Side-chain replacements in a minibinder against N-acetylmannosaminyltransferase

The target is N-acetylmannosaminyltransferase from Streptococcus, possibly a single domain of it: MNSFNLMGVRIDPLTMDETVQEVEKFVIEQRPLHLMGVNADKINQCQSDEAIKKIVNESEIINADGASVVLASRFLGYQVPERVAGIDLMQRLLKLADEKSYSVYFFGAKEEVLQDMLQNFKEEYPNLRVVGHRNGYFSEEDEQDIQEDIREKNPDFVLLELLHLKRIHHPKIYG

The starting binder has 63 residues: MRKLLFVPIDSKDPEEVEAIKKYAFNLAKKLKEESDPDDEYAIMFIDINTGEYEQVDYDPDNQ

Predicted complex (target, then binder):
Amino acid sequence: MNSFNLMGVRIDPLTMDETVQEVEKFVIEQRPLHLMGVNADKINQCQSDEAIKKIVNESEIINADGASVVLASRFLGYQVPERVAGIDLMQRLLKLADEKSYSVYFFGAKEEVLQDMLQNFKEEYPNLRVVGHRNGYFSEEDEQDIQEDIREKNPDFVLLELLHLKRIHHPKIYG
Amino acid sequence: MRKLLFVPIDSKDPEEVEAIKKYAFNLAKKLKEESDPDDEYAIMFIDINTGEYEQVDYDPDNQ
Repeated sequence: MNSFNLMGVRIDPLTMDETVQEVEKFVIEQRPLHLMGVNADKINQCQSDEAIKKIVNESEIINADGASVVLASRFLGYQVPERVAGIDLMQRLLKLADEKSYSVYFFGAKEEVLQDMLQNFKEEYPNLRVVGHRNGYFSEEDEQDIQEDIREKNPDFVLLELLHLKRIHHPKIYG
Repeated sequence: MRKLLFVPIDSKDPEEVEAIKKYAFNLAKKLKEESDPDDEYAIMFIDINTGEYEQVDYDPDNQ
């Protein structure tokens, strides 16, 4: 891995596959991993805020997360094999969980959205173990029961799809 | 074994983003406190709108 510096930020030119493997090592081998994907906005923040720049550069892995970062790096002559964007990384981690039959608990979303996701998972990820699910409509009284359910199901992954959390103090708010 | 909370964030409101992150950390704390002592948690935040992502270990001594 031939890391390089782009405007004071270290970029680790990993592929998507290599990044997925590092996350799996974290999960299975219990190795600490601070991983960050940086785009142009993050690099610009690093230009004006030395504290942010230090935090970013202390990460173990810093992926090129934006098309502009990839293009600028290649224009400057650096080898960057591909963009590693967060939504694509999430999809690849779900595929890994399917291949390895890891367990997943879904917590959040409107009930309709949750049911659509569960159906899509059955079709796309037939080996993925969905051990439980709960929509994002809950009150403070429900939180202990939800936490206990997640603990009892003991999932490897929890997918937390909460939207508008500042409205969840009462049961009419969802993720 | 480490457990991973995936937290996709589809909000452009900075206050809502911070509330989501705070909730995710609190959930990890609650799960860790009442689980097998050998279980460890990490959180992966994925900002769907910016494409930014970050995985951090949950460490109750460093929160």

All structures and changes in binding described here are a computational model's predictions, and none has been measured.

Trial 1. The replacement L4N ranks far lower than the starting design, which remains the incumbent. Binder L4, in the first strand, makes backbone hydrogen bonds with target D156 and V158 and rests its side chain against F157. With asparagine, the binder cannot be placed reliably. A polar amide probably suits this aromatic neighbour less well than leucine does.

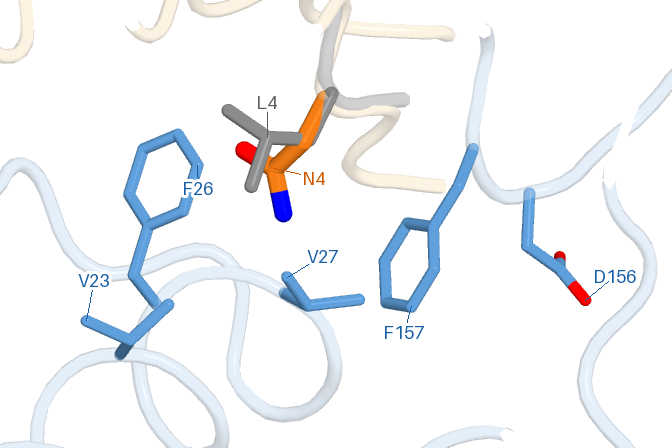
L4N laid onto the earlier pose near target F26, D156 and F157, with the old side chain gray, the new one orange and target residues blue. Here and below, any dashes link polar atoms that lie close in one sampled model; a bond that most other predictions lack is treated as absent in the text.

Trial 2. Together, L4V and Y23A rank far lower and yield no dependable model of the complex. Valine shortens the side chain facing target F157. Alanine removes the ring with which binder Y23, in the first helix, meets target F107, F138, L162 and L165. Both give up nonpolar surface, and either could be responsible.

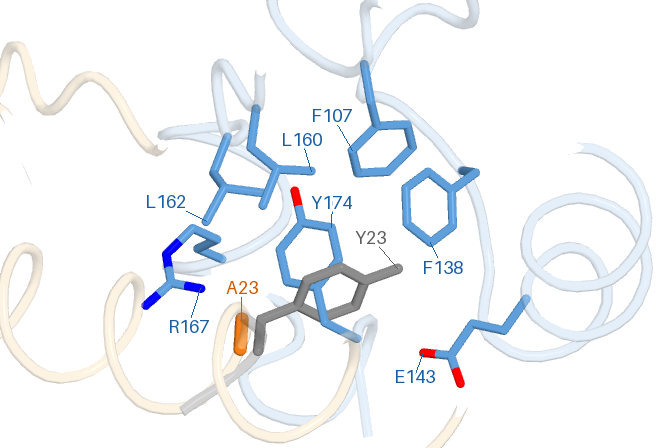
Y23A with target F107, F138, L160 and L162.

Trial 3. E52S leaves the ranking about where it was, and the incumbent stays. Binder E52, in the third strand, lies against target N39 and K42 and hydrogen-bonds through its backbone to D65. Serine only grazes N39 and D65, so the long acidic side chain seems to contribute little.

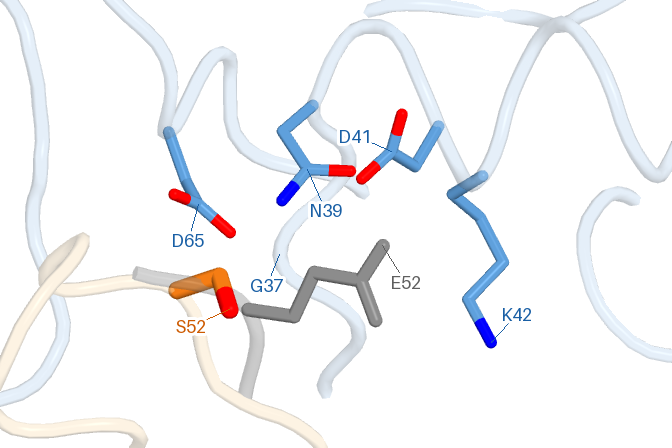
E52S with target N39, K42 and D65.

Trial 4. With L31F and E52N, the design ranks far lower. Binder L31, in the first helix, fits against target Q147, I150 and R151, while E52 borders N39 and K42. The variant has no trustworthy placement. Crowding by the rigid phenyl ring is plausible, especially as position 52 tolerates serine, but asparagine's part cannot be separated out.

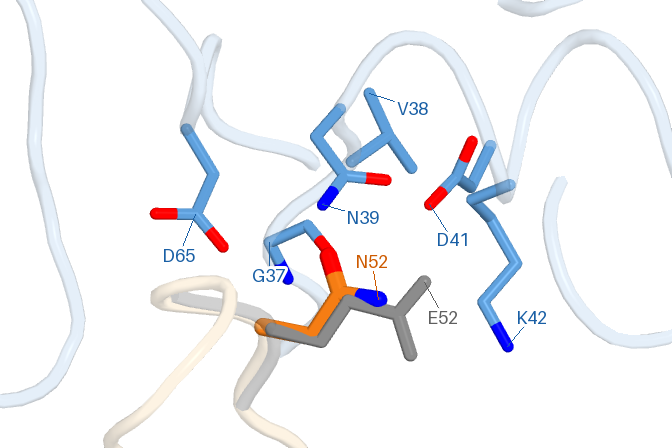
E52N with target N39, D41, K42 and D65.

Trial 5. E34D ranks level with the incumbent and is not kept. Binder E34, in the first helix, forms a salt bridge with target R151. The shorter aspartate keeps in contact but loses the bridge, while binder E15 gains one with target K166. Either the first bridge matters little or the second compensates.

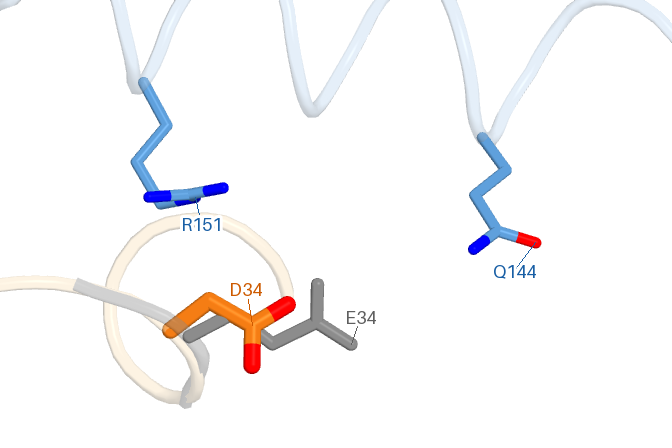
E34D with target Q144 and R151.

Trial 6. The pair L5R and E16V ranks far lower. Binder L5, in the first strand, lies against target V158, and E16, in the first helix, hydrogen-bonds to the backbone of target H164. Arginine brings charge to a nonpolar contact, and valine's side chain cannot accept a hydrogen bond. No credible complex emerges to show which matters more.

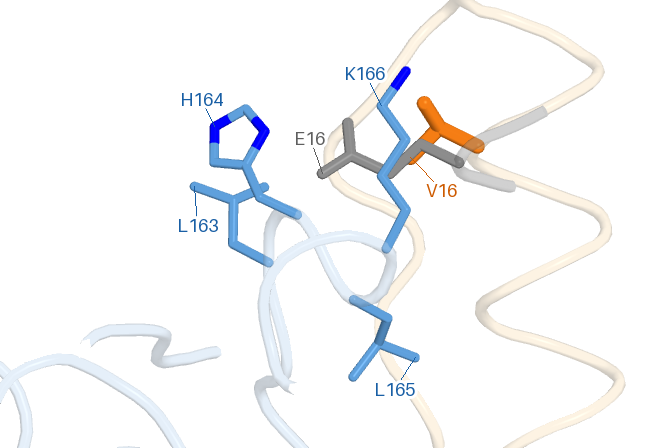
E16V laid onto the earlier pose, with target L163, H164, L165 and K166.

Trial 7. D57L makes no appreciable difference to the ranking and is set aside. Binder D57, in the third strand, contacts target P32, whereas leucine just brushes F26. Binder R2 gains a hydrogen bond to the F26 backbone, and binder E52 loses touch with target N39. These small shifts appear to balance.

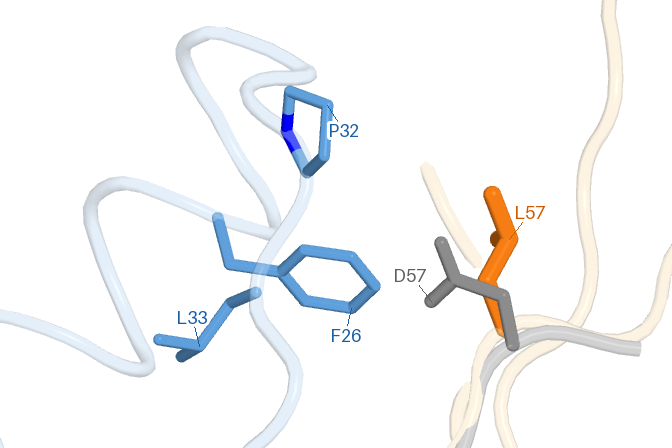
D57L with target F26, P32 and L33.

Trial 8. K3E combined with L27F ranks far lower, and the binder's position becomes uncertain. In the incumbent, binder K3 in the first strand hydrogen-bonds to target N154, and L27 in the first helix sits against target F107 and L160. Glutamate reverses a charge near target D156, and phenylalanine adds bulk where leucine already fits. Repulsion, crowding or both could explain the result.

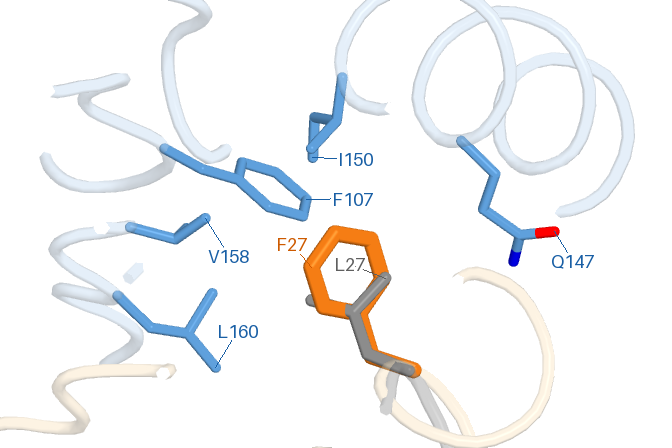
L27F laid onto the earlier pose, with target F107, I150, V158 and L160.

Trial 9. F6M with Q55L ranks far higher, and this variant becomes the incumbent. In the first strand, binder M6 retains phenylalanine's backbone bonds to target V158 and L160 and its contacts with L93 and F157, but trades L159 for L94. In the third strand, L55 keeps glutamine's backbone pairing with target L35 and adds side-chain contacts with V23, F26 and L35. Binder R2 also gains hydrogen bonds to the target backbone at F26 and V27, and binder M44 reaches target L89. Covering more nonpolar surface while preserving strand pairing is a likely benefit, although the gain belongs to the two replacements jointly.

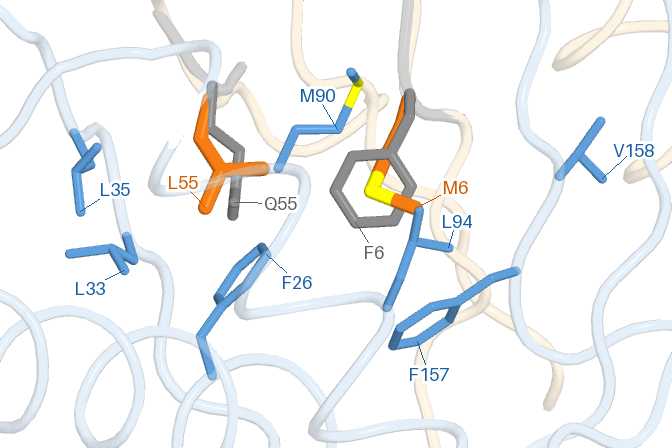
F6M and Q55L with target F26, L35, L94, F157 and V158.

Trial 10. Y53A ranks lower, so tyrosine stays. From the third strand, binder Y53 spreads over target L35, M36, G37, D65, V84, A85, G86 and L89, and hydrogen-bonds to N63 and the V84 backbone. Alanine keeps the backbone pairing with G37 but gives up these side-chain interactions. New backbone bonds, from A53 to target D65 and from binder G51 to target G86, apparently cannot make up for the ring and its hydroxyl.

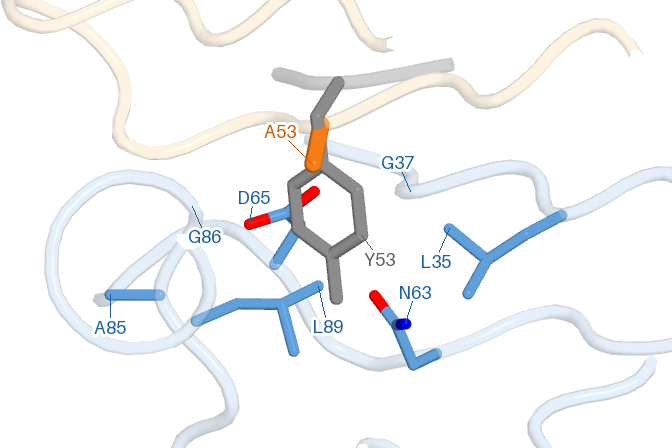
Y53A with target L35, G37, N63, D65, G86 and L89.

Trial 11. P8L ranks higher and is carried forward. Binder P8, in the first strand, touches target M90, L159 and E161, but proline has no amide hydrogen to donate. Leucine stays against M90 and E161 and adds a backbone hydrogen bond with target L160, which probably secures the strand pairing. Binder L5 also reaches L160, and binder D13 forms a salt bridge with target K166. The gain comes despite binder M6 leaving target L94 and binder D10 approaching the like-charged target E161.

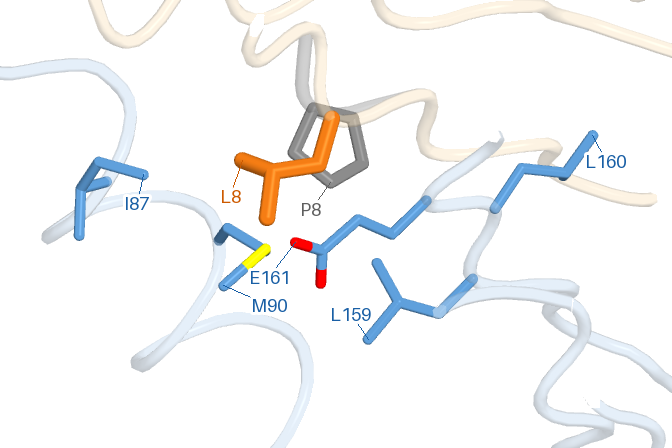
P8L with target M90, L159, L160 and E161.

Trial 12. With D36P the ranking is essentially unchanged, and the incumbent stands. Binder position 36 lies in a loop and makes no persistent contact with the target as either residue. Proline restricts the backbone, but that brings no evident advantage here.

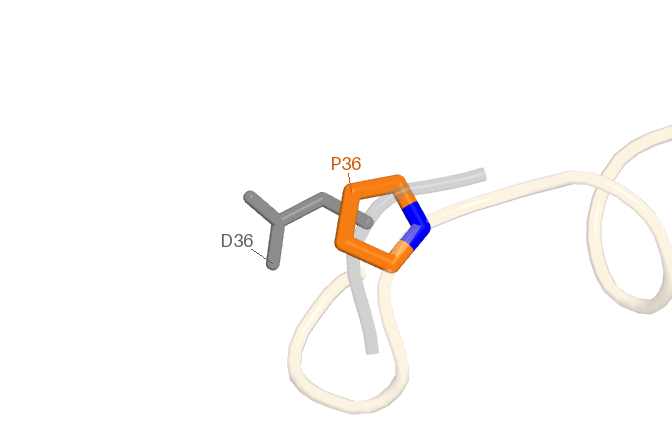
D36P, with no target residue close enough to be drawn.

Trial 13. L4D ranks far lower, leaving no convincing arrangement of the two chains. Aspartate removes binder L4's nonpolar contact with target F157 and puts a negative charge near D156. Since neutral asparagine also fares badly, the loss of leucine's hydrophobic bulk is the likelier common cause.

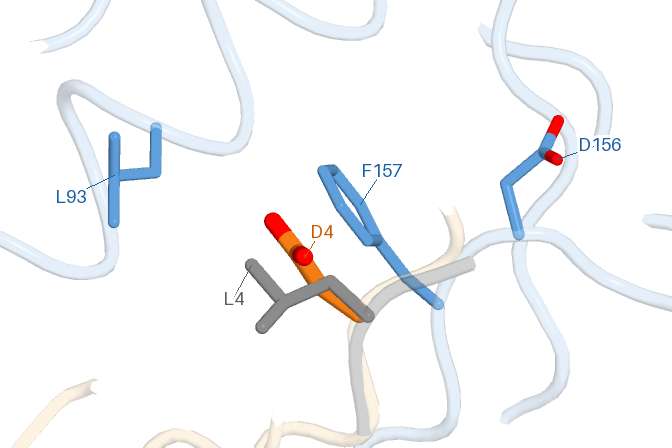
L4D with target L93, D156 and F157.

Trial 14. L5I and E16D together rank about the same as the incumbent and are not adopted. Binder I5 keeps the contact with target V158 but loses L160. Binder D16 preserves glutamate's hydrogen bonds to the target backbone at H164 and L165 and adds one at K166. Unlike the pair in trial 6, these replacements conserve each position's chemistry, which may be why they are tolerated.

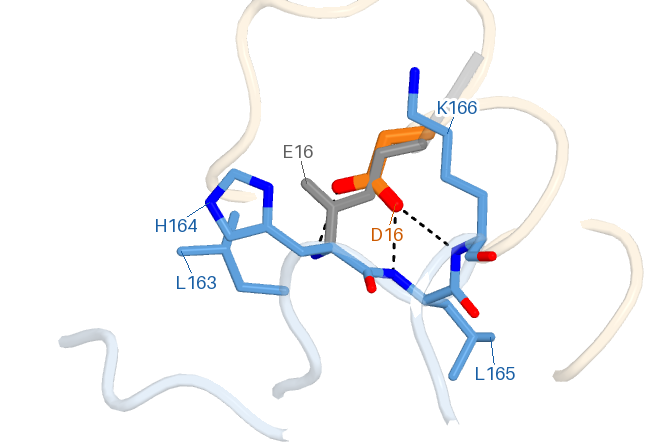
E16D with target H164, L165 and K166.

Trial 15. The combination of K3L and L55V ranks lower and is dropped. Binder K3 has a hydrogen bond to target N154 and a salt bridge with D156, and leucine makes no lasting contact in its place. Binder V55 still pairs with target L35 and now touches L33, but falls short of V23 and F26. Nearby, binder M1 loses target V27 and Y102. Polar and nonpolar contacts disappear together, so neither replacement can be singled out.

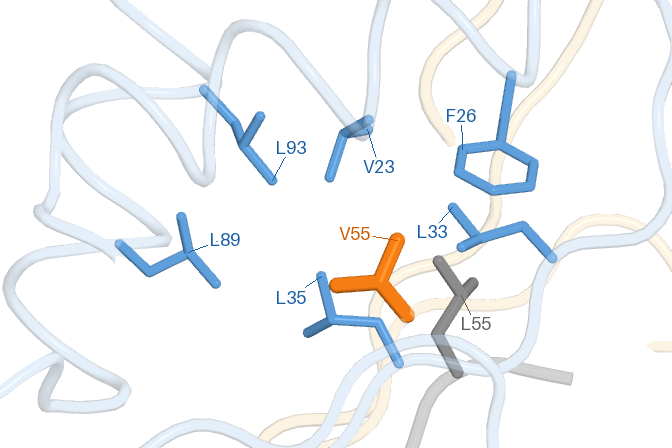
L55V with target V23, F26, L33 and L35.

Trial 16. V56K with D57L ranks higher, giving a new incumbent. In the third strand, binder V56 only skims target L33 and H34, whereas the longer lysine lies against H34. Position 57 contacts target F26 both before and after, though leucine is a more natural partner for an aromatic ring. The neutral result for D57L in trial 7 hints at a role for lysine, but that trial precedes Q55L, so the pair shares the credit.

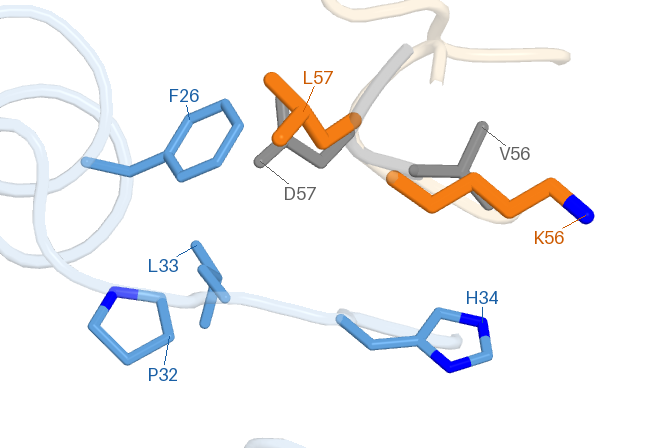
V56K and D57L with target F26, P32, L33 and H34.

Trial 17. K30T ranks neither higher nor lower to any real extent, and lysine is retained. Binder K30, in the first helix, has only a glancing contact with target Q147. Threonine sits more firmly against it, but a closer fit to this polar residue seems to add little.

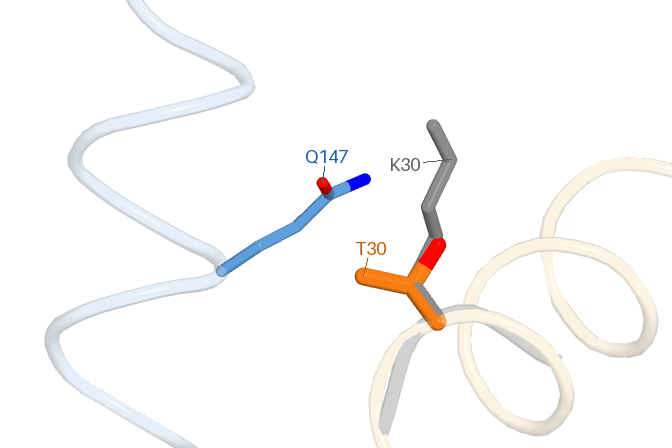
K30T with target Q147.

Trial 18. E16Y and E34Q together rank on a par with the incumbent, which is kept. Binder Y16 exchanges hydrogen bonds to the target backbone at H164 and L165 for one at L162, and lies against L163 and L165. Binder Q34 still touches target R151 but cannot form the salt bridge. Binder A19 and I20 gain contacts with target L165 and L162, respectively, so added packing may offset the polar losses.

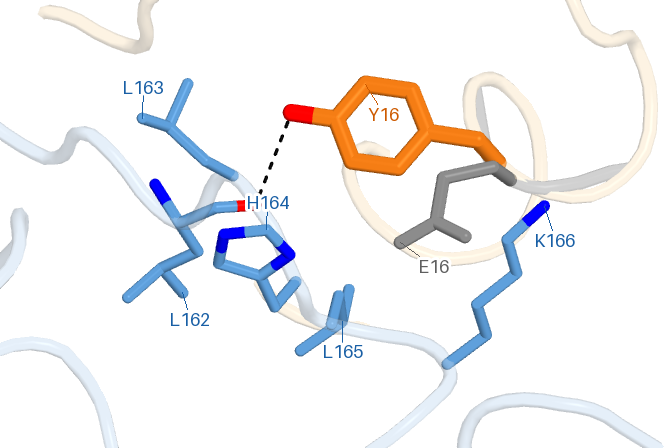
E16Y with target L162, L163, H164 and L165.

The best design overall comes from trial 16 and carries F6M, P8L, Q55L, V56K and D57L. It ranks far higher than the start, and its interface is predicted with confidence: MRKLLMVLIDSKDPEEVEAIKKYAFNLAKKLKEESDPDDEYAIMFIDINTGEYELKLYDPDNQ

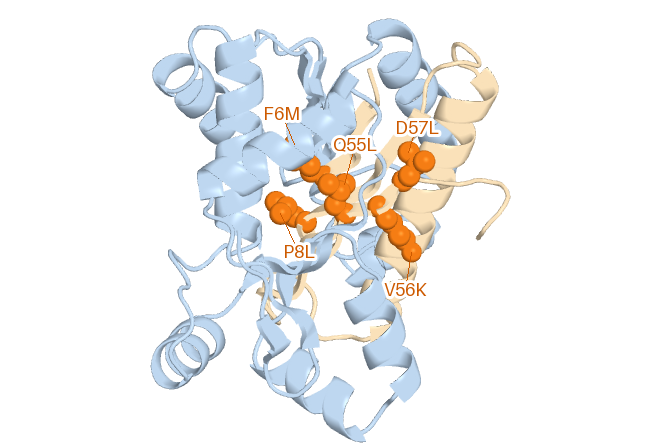
The whole final complex, with the target pale blue, the binder pale orange and side chains that differ from the start as orange spheres.

The predictions favor a binder that pairs its backbone with two target strands, around V158 and L160 and around L35 and G37, and covers the neighbouring nonpolar surface. In the binder's first strand, they favor leucine at 4 against target F157, an aliphatic residue at 5, and leucine at 8, where it can donate a backbone hydrogen bond. In the third strand, they favor tyrosine at 53, combining a broad ring with hydrogen bonding. Binder M6 with L55, and K56 with L57, are supported as pairs, with the leucines covering target F26 and the lysine lying along H34.

Binder K3 near target D156, and Y23, L27 and L31 along the helix, are worth retaining, although each is changed only alongside another replacement. Binder positions 16, 30, 34, 36 and 52 accept some variation with little predicted effect on binding. The clearest things to avoid are asparagine or aspartate at 4, proline at 8 and trimming the tyrosine at 53 to alanine. Less certain, because they come from paired replacements, are the warnings against acid at 3, charge at 5, valine at 4, 16 or 55, alanine at 23 and phenylalanine at 27 or 31.